The small ribosomal subunit protein bS16 from Pseudomonadota offers a binder a surface crowded with arginine and lysine, with nonpolar patches in between. The chemical problem is where to meet those long, positive side chains with an opposite charge, and where to lay a nonpolar group against the surface.

Target sequence: MALKIRLSRGGSKKRPYYHIVVADARSPRDGRFLERVGAWDPMLPKDKPRVKLNEDRIQHWLNQGAQPTDRVLRFLDAAGLKKRPARNNPHKGEPGKKAQERIAAAKQAAEDAKAAEASA

Starting design, a helical minibinder of 92 residues: SEEAERIFIMMYIIFMRILELRREEVEMLKKSELDKEDAVDYLEMMLKEGVEEMARKQGKKEILEIHRKLMESEELREDFREAMYQAVFIDQ

All structures and binding outcomes here are a computer model's predictions, and none is measured. Each step makes one or more replacements in the binder and is compared with the running best, which at first is the starting design.

Step 1 is E25→F + E37→R. Binder E25 only grazes target P16, while binder E37 lies against target R74 and forms a salt bridge with it. Computed binding is about unchanged, and neither replacement is kept. The new F25 rests on target P16, and the new R37 stays against target R74 despite their like charges. A nonpolar gain may offset an electrostatic loss, or both may matter little.

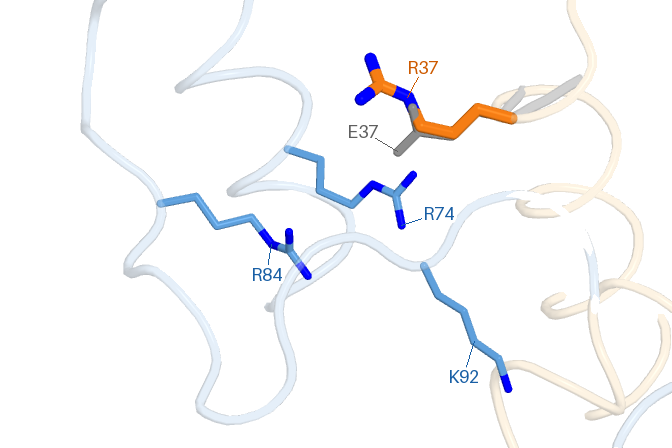
E37→R beside target R74, R84 and K92, with the old side chain in gray, the new one in orange and target residues in blue. The close-ups each come from a single predicted structure, whose polar contacts are dashed; the text counts only contacts that most of the models share.

Step 2 is S32→A + K48→E. Binder S32 makes a backbone hydrogen bond to target R50, and binder K48 sits at the fringe of target R29. Computed binding goes up sharply, and the pair enters the running best. Binder A32 keeps the hydrogen bond and adds contact with target M43, while binder E48 settles against target R29 in a salt bridge. Binder M28 also reaches target K14 and R15. Turning a like charge into an opposite one plausibly helps, although the two replacements are not separated here.

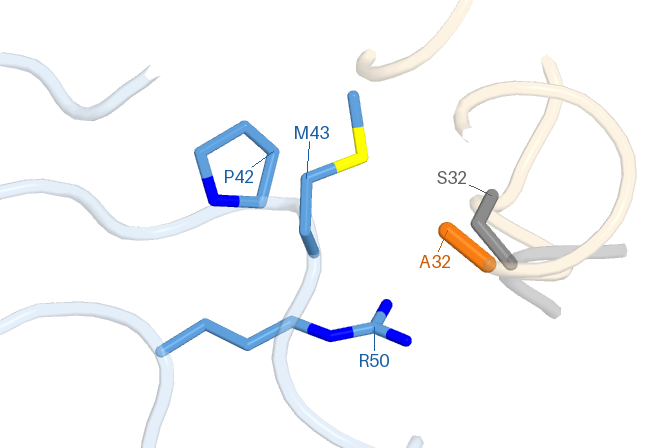
S32→A with target P42, M43 and R50.

Step 3 combines E37→Y + R77→W. In the running best, binder E37 pairs with target R74 and R84, and binder R77 lies near the like charge of target R87. The combination is computed to be unfavorable and is dropped. The tyrosine makes only a backbone hydrogen bond to target R74, and the tryptophan finds no lasting partner. Lost salt bridges could contribute, but step 1 removes the same acid without net cost, so the cause is uncertain.

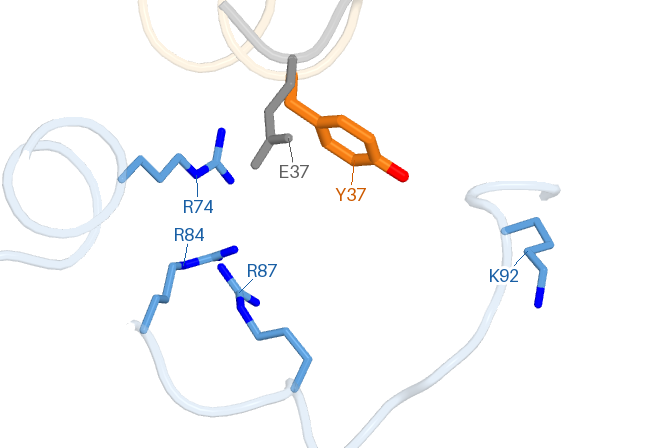
E37→Y with target R74, R84, R87 and K92.

Step 4, E75→W, replaces a helix 4 glutamate that forms salt bridges with target K98 and R102. Computed binding holds level, so the running best stands. The tryptophan has no stable contact with the target. Those salt bridges seem to be worth little, as is common for ion pairs exposed to water.

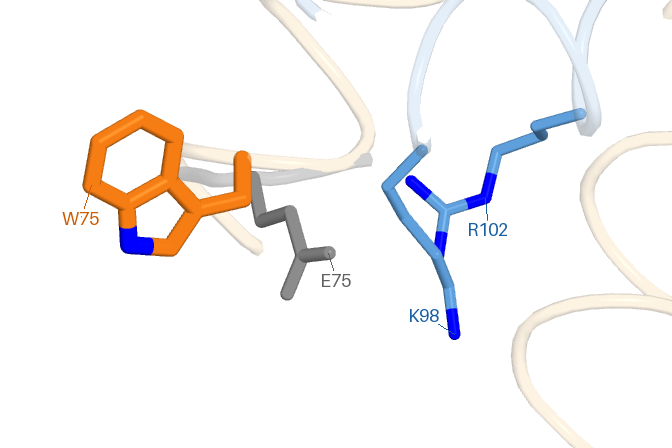
E75→W with target K98 and R102.

Step 5 is D41→L + E48→K. Binder D41 pairs with target R74, and binder E48 with target R29. Computed binding goes down, and both acids stay. The leucine nestles among target W40, R71 and F75, but the lysine hardly reaches target R29, and the acids' salt bridges are gone. Undoing the charge change of step 2 is a likely cost, though the leucine's own effect is unknown.

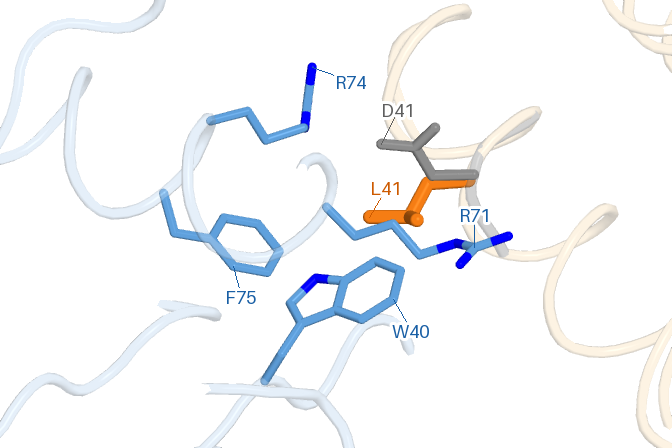
D41→L with target W40, R71, R74 and F75.

In step 6, D91→E lengthens an acid near the binder's C terminus that pairs with target K107. The replacement is computed to be neutral and is not kept. The glutamate holds no steady contact, which suggests that this ion pair is dispensable.

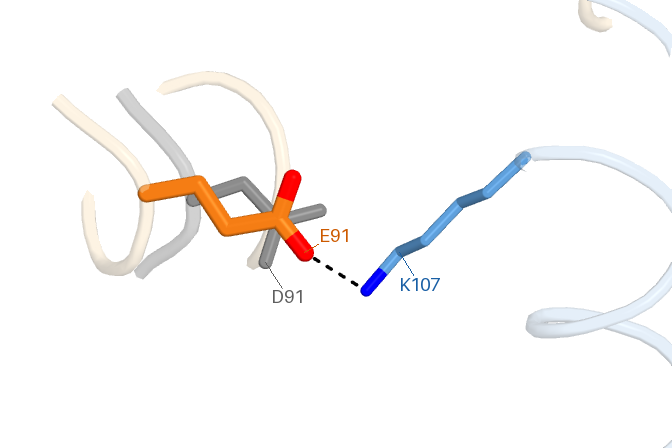
D91→E with target K107.

Step 7, Y12→F, takes the hydroxyl off a ring that lies along target A106, K107 and A110. Computed binding stays about the same, and the tyrosine remains. Phenylalanine covers the same residues, so the ring probably supplies the contact. New contacts from binder I13 to target A109 and A113, and from binder E20 to target K114, bring no evident benefit.

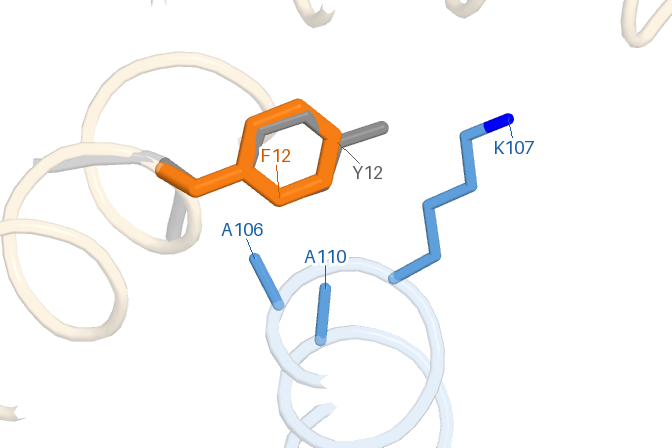
Y12→F with target A106, K107 and A110.

Step 8 is D38→H, at a helix 2 aspartate that forms a salt bridge with target R74. This replacement is computed to be favorable and joins the running best. The histidine lies against target R74 and F75, while binder E48 gains a salt bridge to target R71 and binder E49 closes on target Y18. A ring may use this spot better than an acid does, since binder E37 and D41 already answer the arginine's charge.

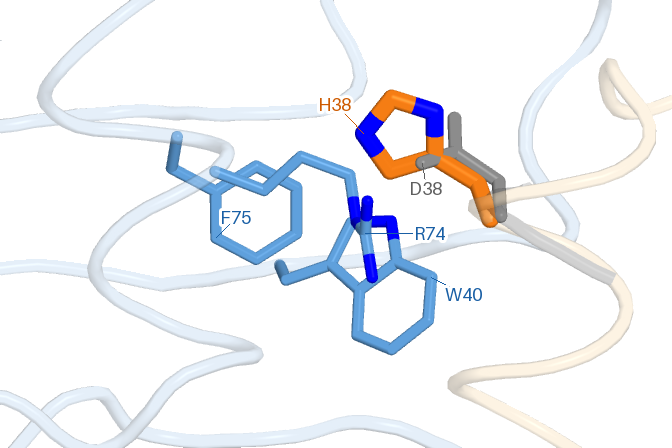
D38→H with target W40, R74 and F75.

Step 9 is E25→Y. In the current running best, binder E25 pairs with target R9 and rests on target P16. Computed binding goes down steeply, and the glutamate is retained. The tyrosine touches target K13, K14 and P16 and hydrogen bonds to the backbone of that K13, but the salt bridge disappears, and binder E37 and H38 no longer lie against target R74. These losses may outweigh the added surface. Phenylalanine is tolerated here in step 1, though with a second replacement and in a design lacking that salt bridge.

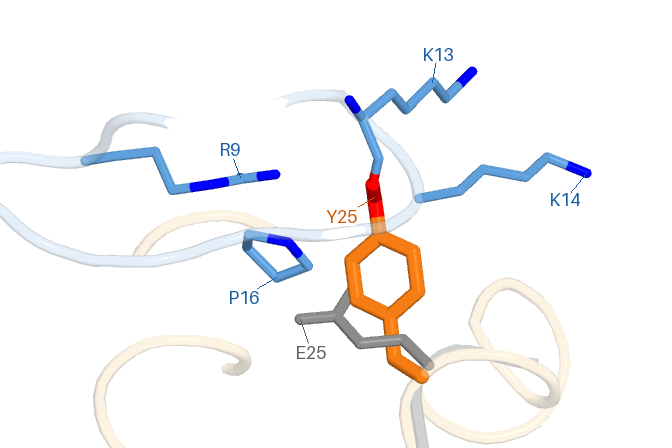
E25→Y with target R9, K13, K14 and P16.

Step 10 applies D91→E to the updated running best, where the aspartate still pairs with target K107. There is no appreciable change in computed binding, and the aspartate stays. This time the glutamate lies against the lysine and keeps the salt bridge. Getting the same outcome with and without the bridge supports a minor role for it.

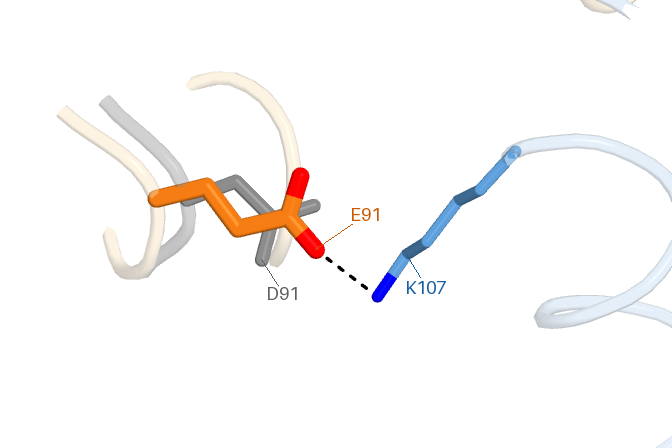
D91→E beside target K107.

Step 11, A83→L, enlarges a helix 4 side chain that touches target I103. Computed binding is essentially unmoved, and the replacement is left behind. Leucine reaches target K107 as well as I103, so there appears to be room here but little reward for filling it.

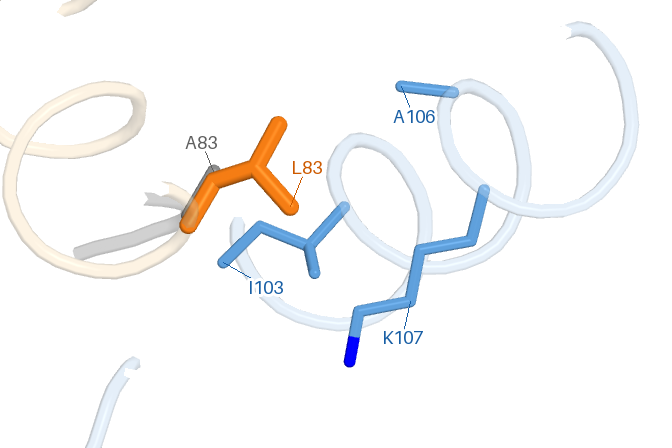
A83→L with target I103, A106 and K107.

Step 12, E75→S, returns to the glutamate that pairs with target K98 and R102. The result is computed to be neutral, leaving the running best as it is. Serine makes a hydrogen bond to target R102. With both a small polar residue and a large aromatic one tolerated, this position seems not to need its charge.

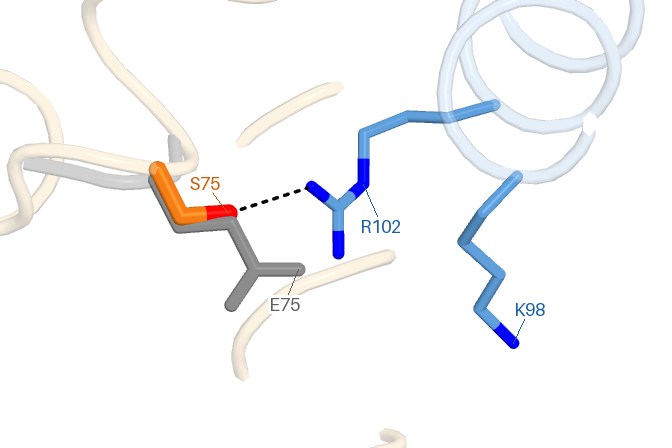
E75→S with target K98 and R102.

Step 13 is F8→E, at a helix 1 ring that covers target R102, I103 and A106. Computed binding goes down, so the phenylalanine stays. The glutamate pairs with target R102 but leaves I103 and A106, and binder E5 loses its own bridge to that arginine. The binder apparently gives up nonpolar contact only to swap one acidic partner for another.

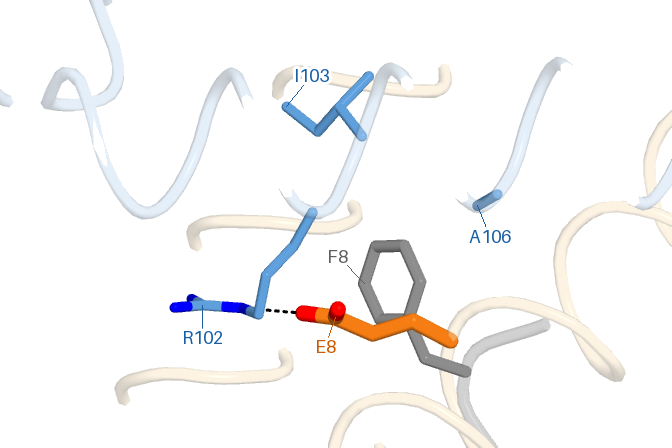
F8→E with target R102, I103 and A106.

In step 14, M45→W replaces a helix 2 methionine seated against target L7, Y18 and R71. It is computed to be strongly unfavorable and is discarded. Tryptophan touches the same residues, but binder E49 loses its hydrogen bond and close contact with target Y18, and binder H38 leaves target R74. The rigid, bulky ring probably displaces its neighbors where flexible methionine fits among them.

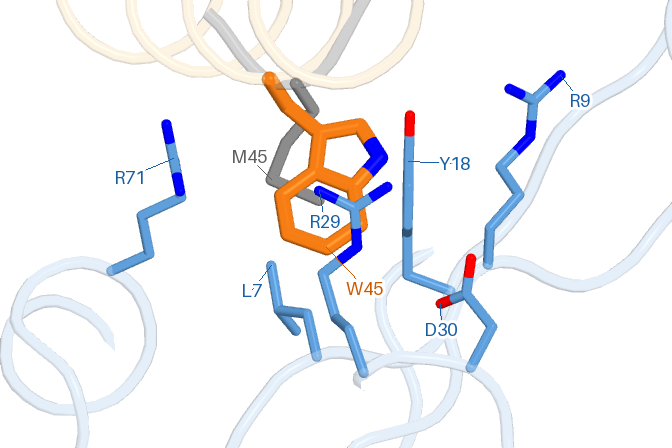
M45→W with target L7, R9, Y18, R29, D30 and R71.

Step 15 is K30→R + E48→A. Binder K30 has no regular partner on the target, whereas binder E48 bridges target R29 and R71. Computed binding goes down by a wide margin, and neither replacement is carried forward. The new arginine also makes no lasting contact, the alanine scarcely reaches target R29, and binder H38 comes away from target R74 and F75. Loss of the acid is the likelier cause, in line with steps 2 and 5, although position 48 changes alongside another in each case.

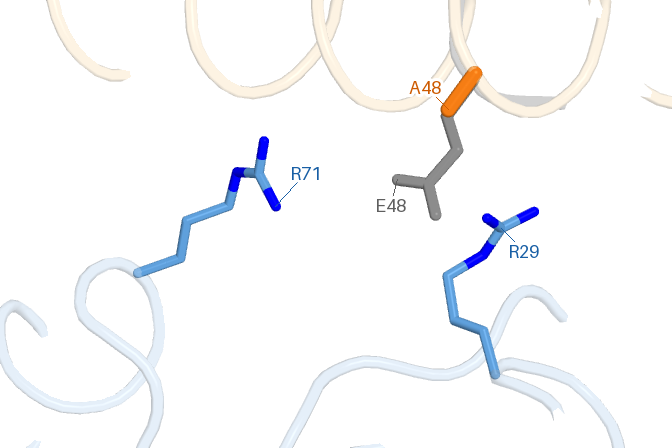
E48→A with target R29 and R71.

Step 16, E52→Q, puts an amide of similar size in place of an acid that pairs with target R29. Computed binding goes down markedly, and the glutamate is kept. Glutamine has no stable target contact, and binder E48 no longer lies against target R29, although binder M45 and E49 now reach it. Because the shape changes so little, the negative charge is probably what matters.

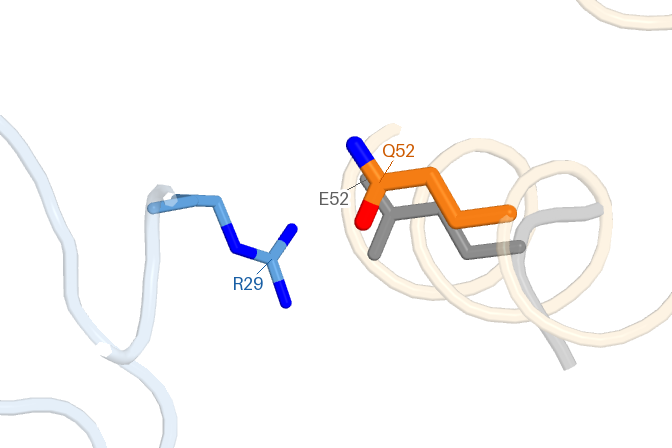
E52→Q with target R29.

Step 17 is M16→Q + E33→F. Binder M16 just brushes target A110, and binder E33, in the loop after helix 1, forms a salt bridge along target K46. The pair is computed to be highly unfavorable and is set aside. The glutamine remains marginal, while the phenylalanine leaves target K46 and only skims target R50. Binder H38 also shifts from target R74 and F75 to W40. The lost loop salt bridge and this shift may explain the drop, but neither replacement is tested alone.

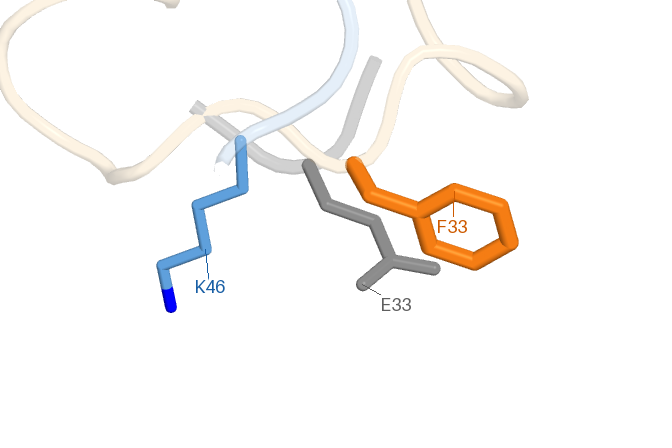
E33→F with target K46.

The overall best is the design from step 8, carrying S32→A + D38→H + K48→E, and its computed binding is far above that of the start.

Final sequence: SEEAERIFIMMYIIFMRILELRREEVEMLKKAELDKEHAVDYLEMMLEEGVEEMARKQGKKEILEIHRKLMESEELREDFREAMYQAVFIDQ

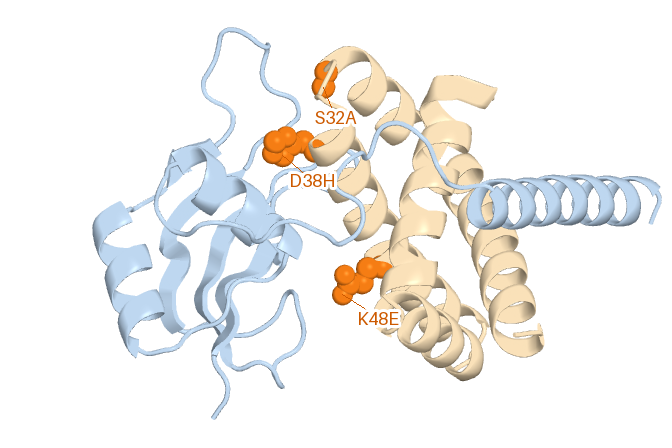
The whole final complex, with the target in pale blue, the binder in pale orange and the side chains that differ from the start as orange spheres.

For this target, the predictions favor a binder whose helix 2 sets acids around a closely fitted nonpolar center. The clearest case for an acid is binder E52, facing target R29. Paired replacements also support binder E48, between target R29 and R71, and less firmly the loop residue E33, at target K46. Binder position 45 suits methionine over tryptophan against target L7 and Y18, and position 38 suits histidine over aspartate against target R74 and F75. Binder Y42 is broadly engaged nearby but untested. On helix 1, the predictions favor a nonpolar ring at position 8 and glutamate over tyrosine at 25, while alanine at 32 is supported only as part of a pair.

Binder positions 75, 83 and 91 tolerate the replacements tried, and position 12 accepts either ring, so a salt bridge or an added contact does not by itself signal better computed binding. The predictions argue against removing the acids that face target R29, crowding position 45, or trading the nonpolar contact at position 8 for another charge.